Mutating a minibinder against a BON domain

The site on this BON domain-containing protein from Burkholderiales posed a problem of mixed chemistry. Its strands offered small side chains, a tyrosine and a glutamine, with charged residues nearby, so a binder had to cover nonpolar surface while satisfying polar groups. All structures and binding effects described here, however believable, were computed and not measured.

Target sequence: AQAPQVAPANDDAALAARVKSALVADPELKALPMSVATYRGAVQLSGYVDSEAQMQRALAVTRGVPGVQSIGNDLHVRPR

Starting minibinder, 89 residues: SPKRLSFKELEERFFRAANEILKEKKIPYLISSVEVDVADDGNLVFPVERDGKEYFIFLSPRYPSSSASENFPLSKEDIRKINREVFSQ

Folding the sequences together gives this model.
């Protein structure tokens, strides 16, 4: 089997796209104003959700994305 | 005059601010190294090593963005204090 060369910058962009795609695919999360930042497998979620349950769901969805090594939570539950 | 902080200055400020809080709280194992880099969205990220583990601290000179990797031993409030200290003046 062939061992691929390391491609550090492109792997993060692909990871960010996978995380964003997973969040958009979730009916509870797709309309929420969230942003994703990535660096070497670390993911920061930022933005606003409408409930604690949505926050926990966003973290769980992100945790399940292949390539996520760690998560920083910068989500906030916005007031009504 | 330009008000750009160098990456080396940002790293030094982070190193001091974070280790000061760890010392104050008597948390074992200070940060052994820090590096600043740029995340995919253009904001700053500080990879740190502590006790043989790597953590990623995302900081910004502007509200609202700061966070640390899960299991990093400082609270969100501590990370906001570090953020303020890194980007002060």
């Amino acid at each position: 089997a062939q061992a691929p060369q390391v491609a550090p910058a492109n792997d993060d962009a692909a990871l960010a796209a996978r995380v964003k795609s997973a969040l958009v695919a979730d009916p509870e999360l797709k309309a929420l104003p969230m942003s994703v930042a990535t660096y070497r497998g670390a993911v920061q979620l930022s933005g606003y959700v409408d409930s604690e349950a949505q926050m926990q769901r966003a973290l769980a969805v992100t945790r399940g994305v292949p390539g996520v090594q760690s998560i920083g939570n910068d989500l906030h539950v916005r007031p009504r | 005059s330009p008000k750009r902080l160098s990456f080396k200055e940002l790293e030094e400020r982070f190193f001091r601010a974070a280790n000061e809080i760890l010392k104050e709280k008597k948390i074992p194992y200070l940060i052994s190294s820090v590096e600043v880099d740029v995340a995919d969205d253009g904001n700053l990220v500080f990879p740190v090593e502590r006790d043989g583990k790597e953590y990623f601290i995302f900081l910004s000179p502007r509200y609202p963005s700061s966070s640390a990797s899960e299991n990093f031993p400082l609270s969100k409030e501590d990370i906001r204090k570090i953020n303020r200290e890194v980007f002060s003046q």

Initially, binder D37, V45, P47, F56 and F58 gathered around target Y39, and binder E54 formed a salt bridge with target R40. Binder D40 and E70 paired backbone to backbone with target T38 and I71, respectively. Each mutant was made from the incumbent, the best design so far. Residues below are the binder's unless marked as the target's.

The mutant with V to K at position 38 and F to I at position 58 was predicted to be much less able to bind. The strand residue F58 had covered target A37, Y39, A42 and Q44, whereas V38 only grazed target Y39. No reliable complex emerged, so the missing ring was only a suspected cause.

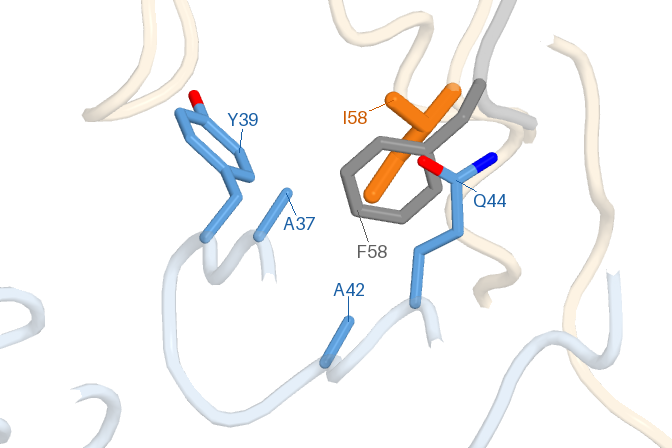
F to I at position 58 near target A37, Y39, A42 and Q44, with the old side chain gray, the new orange and target residues blue. The close-ups each come from a single predicted structure, whose polar contacts are dashed; the discussion ignores those that don't recur across predictions.

F to Y at position 58 with S to H at position 66 left a much weaker predicted binder. Y58 hydrogen-bonded to the backbone of target Y39 and A42 but stayed packed only against target Q44, while H66 gained a backbone hydrogen bond to target D74. Polar bonds may have been poor compensation for the lost packing.

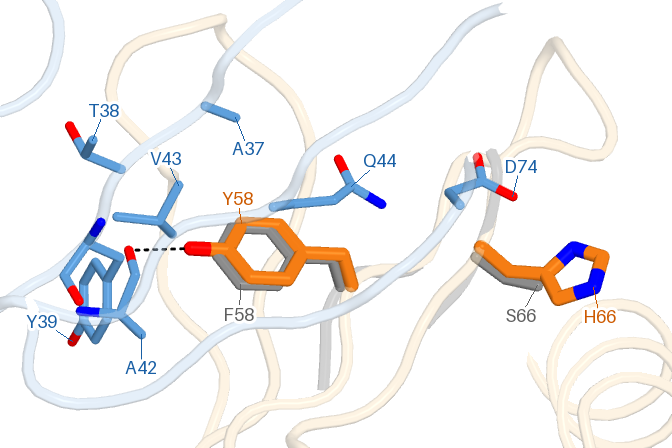
F to Y at position 58 and S to H at position 66, near target Y39, A42, Q44 and D74.

Next, V to R at position 45 and E to D at position 54 were examined. Predicted binding was greatly diminished, and the binder could not be placed reliably. Arginine may have crowded target Y39, where valine had rested, and the shorter aspartate may have fallen short of target R40.

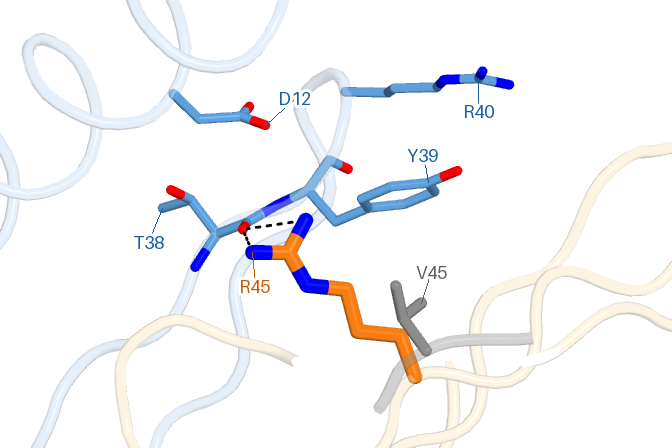
V to R at position 45, near target T38, Y39 and R40.

The mutant with S to N at position 67 and S to F at position 69 was expected to bind far less well. N67 lacked serine's hydrogen bond to target Q44. F69 settled on target I71 and G72, but E70 lost its salt bridge to target R63 and P47 left target Y39, suggesting a wider disturbance.

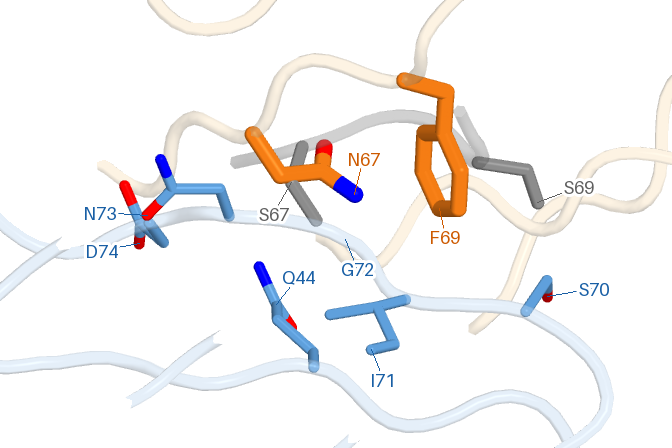
S to N at position 67 and S to F at position 69, near target Q44, I71, G72 and D74.

A to G at position 39, E to A at position 54 and S to A at position 67 left a weaker binder in the model. Position 39 remained marginal, but the alanines removed the salt bridge to target R40 and the hydrogen bond to target Q44. New hydrogen bonds to target D74 and L75 apparently did not compensate.

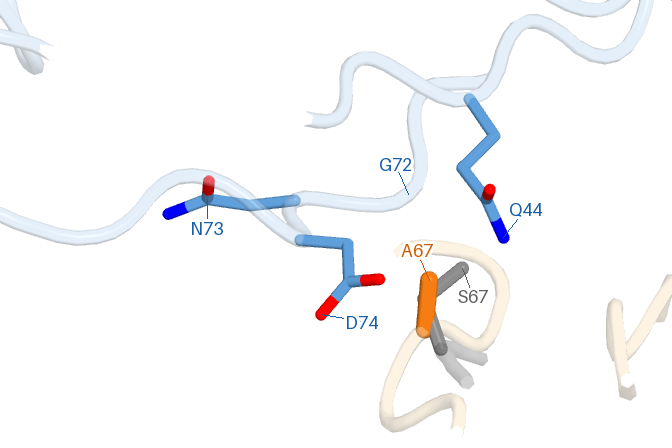
S to A at position 67, near target Q44 and D74.

E to D at position 54 was examined with S to A at position 69. Computed binding was diminished. D54 no longer paired with target R40, and A69 only skimmed the surface. A68 gained backbone pairing with target N73 while D40 lost its own with target T38, as though the binder had shifted.

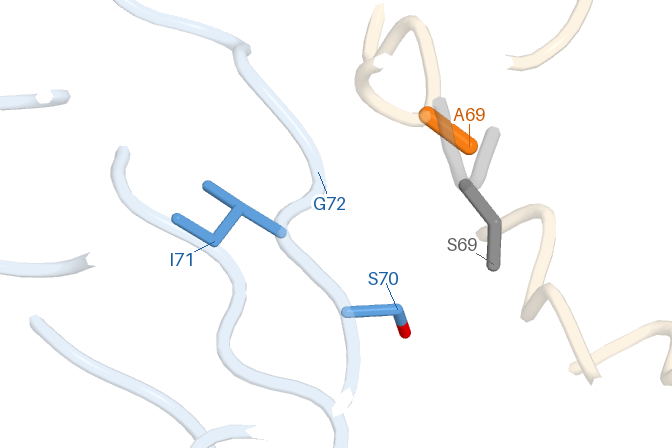
S to A at position 69, near target S70, I71 and G72.

The mutant with S to T at both positions 33 and 69 was predicted to be better able to bind, and became the incumbent. T33 had no lasting target contact. In its loop, T69 packed against target S70 and I71, which serine had merely brushed, and E70 added a hydrogen bond to the backbone of target I71. The extra methyl plausibly improved the fit, although neither mutation was tested alone.

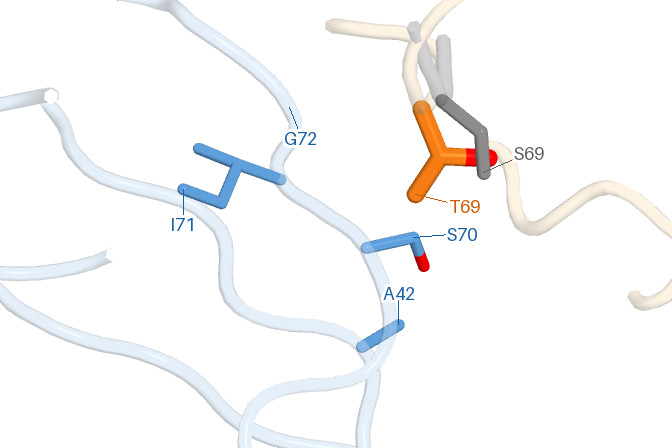
S to T at position 69, near target S70, I71 and G72.

V to Q at position 45 with A to I at position 68 left a far weaker predicted binder, with no trustworthy bound structure. Glutamine put a polar group where valine had met target Y39, and isoleucine enlarged a strand residue that had lightly touched target I71, G72 and N73. Either could have been responsible.

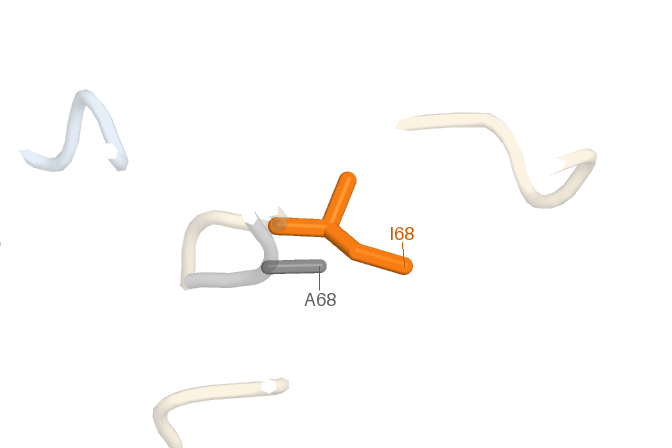
A to I at position 68, with no target residue near enough to be drawn.

D to N at position 41 and S to A at position 66 were then examined. Modelled binding was diminished. N41 still rested on target A37, but A66 lacked serine's backbone hydrogen bond to target D74. With N43 gaining a hydrogen bond to target Q44, the contacts gave no clear explanation.

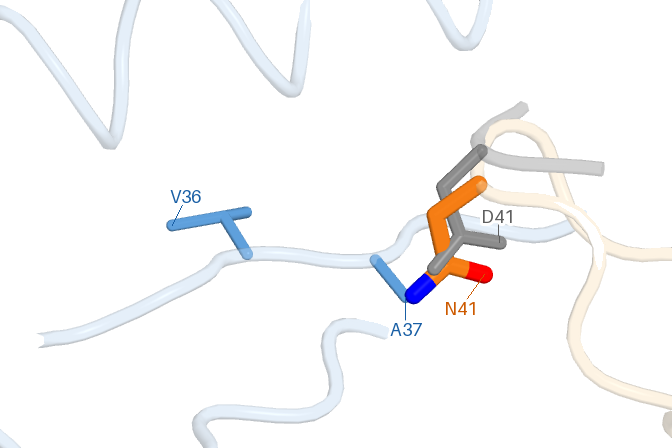
D to N at position 41, near target V36 and A37.

The mutant with S to G at position 65 and T to I at position 69 was expected to be much less able to bind. Glycine gave up a hydrogen bond to target D74. Isoleucine, though larger, did not reproduce threonine's packing on target S70 and I71, and E70 lost its added hydrogen bond. Both losses may have mattered.

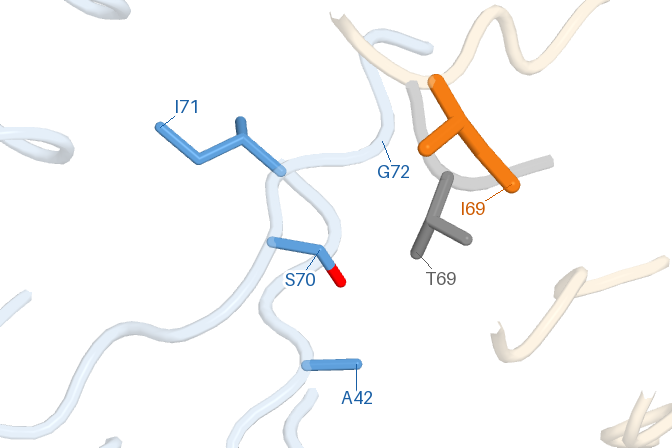
T to I at position 69, near target S70, I71 and G72.

E to R at position 35, S to A at position 66 and D to E at position 78 left a binder predicted to be about equally good, and the incumbent stayed. Positions 35 and 78 remained off the interface. This time A66 kept the backbone hydrogen bond to target D74, which therefore did not require serine.

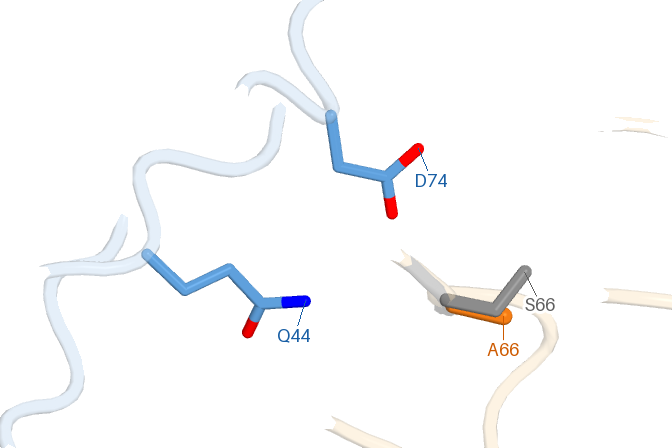
S to A at position 66, near target Q44 and D74.

D to H at position 40, F to M at position 58 and T to S at position 69 were examined together. Predicted binding fell sharply. H40 kept backbone pairing with target T38 but lost aspartate's other hydrogen bonds there. M58 no longer covered target A37 or Y39, and S69 loosened its hold on target S70 and I71. The cost could not be apportioned.

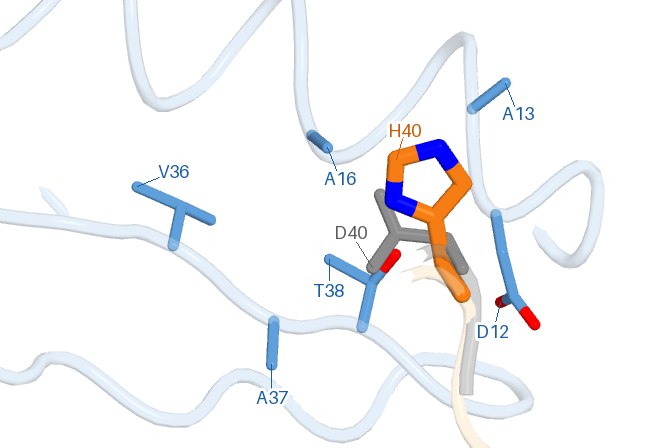
D to H at position 40, near target D12, A13 and T38.

The mutant with D to F at position 40 and D to L at position 41 was computed to be about as able to bind, and was not kept. F40 preserved backbone pairing with target T38 and lay against the target's helical D12, A13 and A16, while L41 eased away from target A37. New packing may have offset the lost side-chain hydrogen bonds.

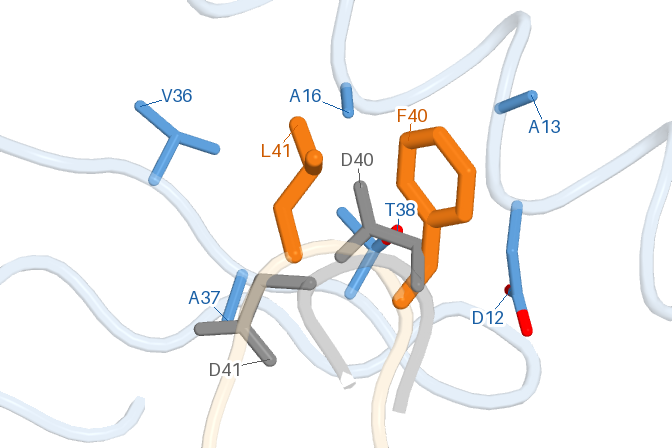
D to F at position 40 and D to L at position 41, near target D12, A13, A16, A37 and T38.

D to M at position 40, F to Q at position 58 and S to A at position 65 left a much weaker predicted binder. No dependable complex was available to inspect. The mutations removed groups that had hydrogen-bonded to target T38 and D74, along with the ring beside target Y39.

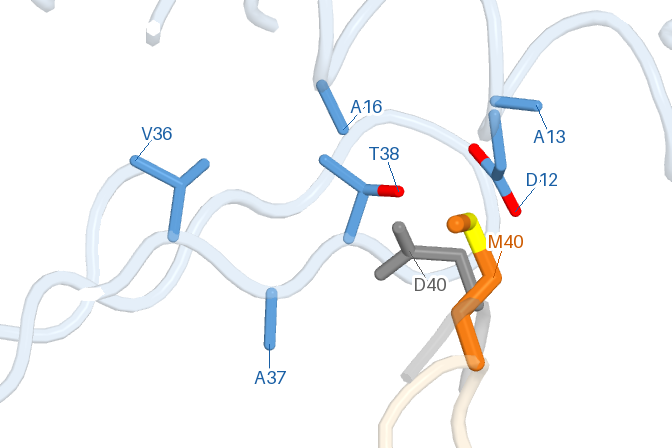
D to M at position 40, near target D12, A37 and T38.

S to A at position 66 was examined with N to I at position 83. Predicted binding was enhanced, making this the incumbent. A66 hardly reached target D74, losing the backbone hydrogen bond, and the helical I83 stayed off the interface, yet F58 extended its packing to target T38 and V43. Since A66 had appeared before without a gain, an indirect effect of I83 seemed possible.

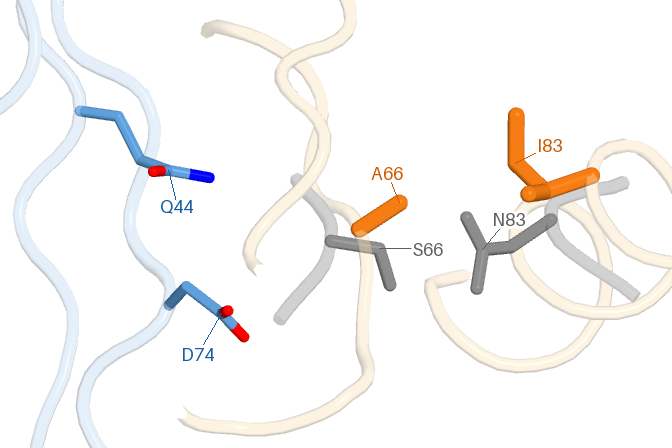
S to A at position 66 and N to I at position 83, with target Q44 and D74.

The mutant with S to N at position 65 and T to F at position 69 was predicted to bind far less well. N65 lost the hydrogen bond to target D74. F69 traded target S70 and I71 for target G72, and E70 lost its backbone pairing with target I71, perhaps because the ring displaced the loop.

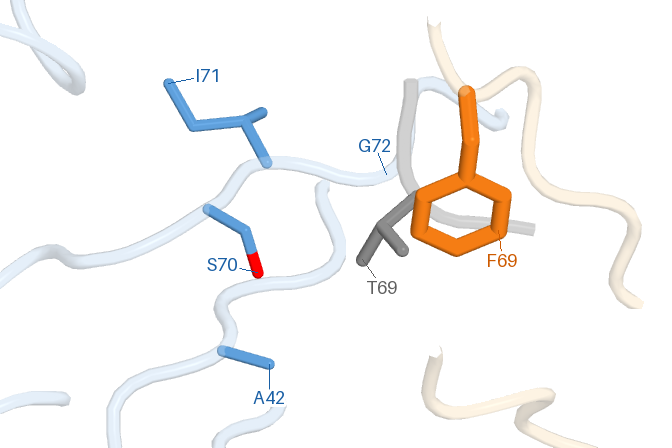
T to F at position 69, near target S70, I71 and G72.

F to L at position 14, V to K at position 38 and S to G at position 60 left a stronger predicted binder, the new incumbent. L14 lay off the interface, and K38 still only grazed target Y39. G60 gave up hydrogen bonds to target Q44 and D74, but P61 now met target S46, and L59 replaced F58 in a backbone hydrogen bond to target Q44. Glycine may have let the loop resettle. Tolerance of K38 here also pointed to I58 as the first mutant's likelier problem.

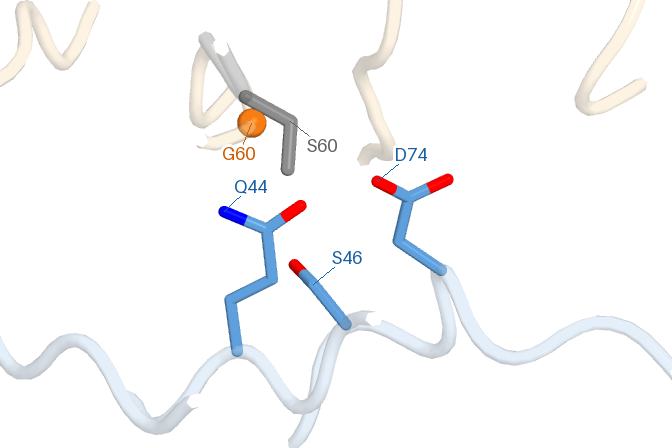
S to G at position 60, near target Q44, S46 and D74.

D to A at position 41 and L to R at position 59 were examined next. Computed binding was greatly diminished, with no credible placement of the binder. D41 had rested on target A37. L59 had bonded to target Q44 through its backbone, so arginine may have unsettled the strand itself.

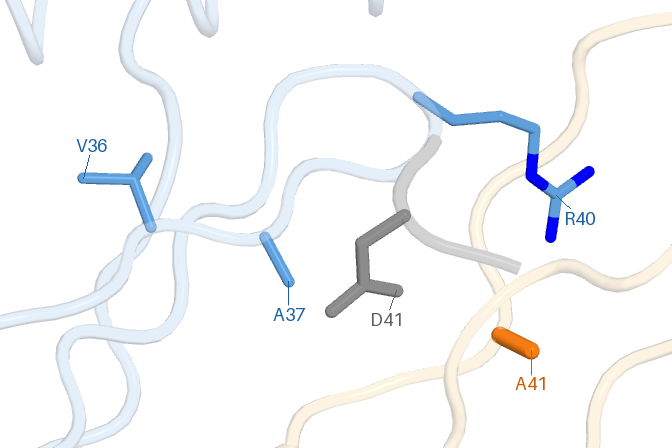
D to A at position 41, laid onto the earlier design's pose near target V36, A37 and R40.

The mutant with D to N at position 41 and S to H at position 65 was expected to bind about as well, and was not adopted. N41 stayed on target A37. H65 exchanged a hydrogen bond to target D74 for packing on target H76, apparently an even trade.

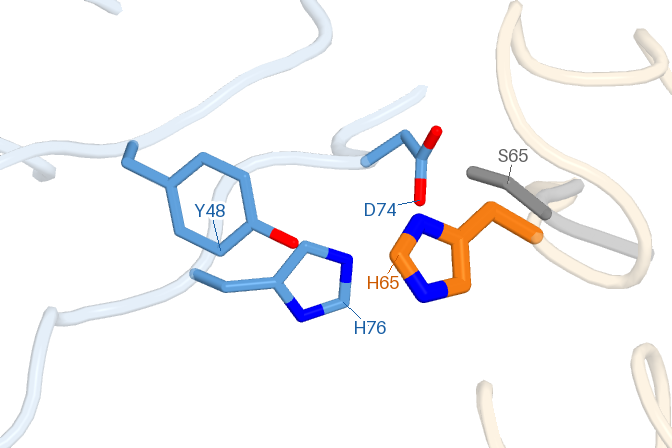
S to H at position 65, near target Y48, D74 and H76.

The best design overall carried L14, T33, K38, G60, A66, T69 and I83. It was predicted to bind far better than the start, with a confidently modelled interface.

Final sequence: SPKRLSFKELEERLFRAANEILKEKKIPYLISTVEVDKADDGNLVFPVERDGKEYFIFLGPRYPSASATENFPLSKEDIRKIIREVFSQ

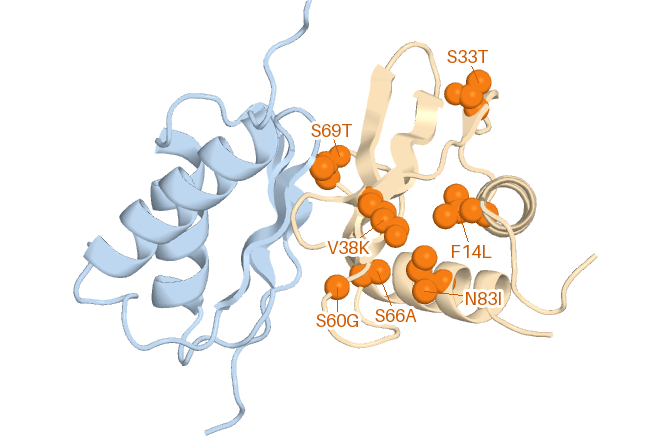
The whole final complex, with the target pale blue, the binder pale orange and side chains that differ from the start as orange spheres.

For this target, the predictions favored a nonpolar cluster of binder V45, P47, F56 and F58 around target Y39, with a hydrogen bond from binder D37. Every mutant that replaced F58 or V45 fared far worse. They also favored backbone pairing from binder positions 40 and 70 to target T38 and I71. Position 40 accommodated aspartate or phenylalanine, while glutamate at 70 supplied a salt bridge to target R63.

Elsewhere, the predictions mostly favored small binder residues: threonine at 69 against target S70 and I71, serine at 67 bonding to target Q44, and glycine at 60. Position 65 accepted serine for target D74 or histidine for target H76. They disfavored mutants with bulky nonpolar groups at 68 or 69, arginine at 59, or a shortened side chain at 54, although the E54 salt bridge was not among the final contacts. Because mutations always came in groups, each of these preferences remained an inference.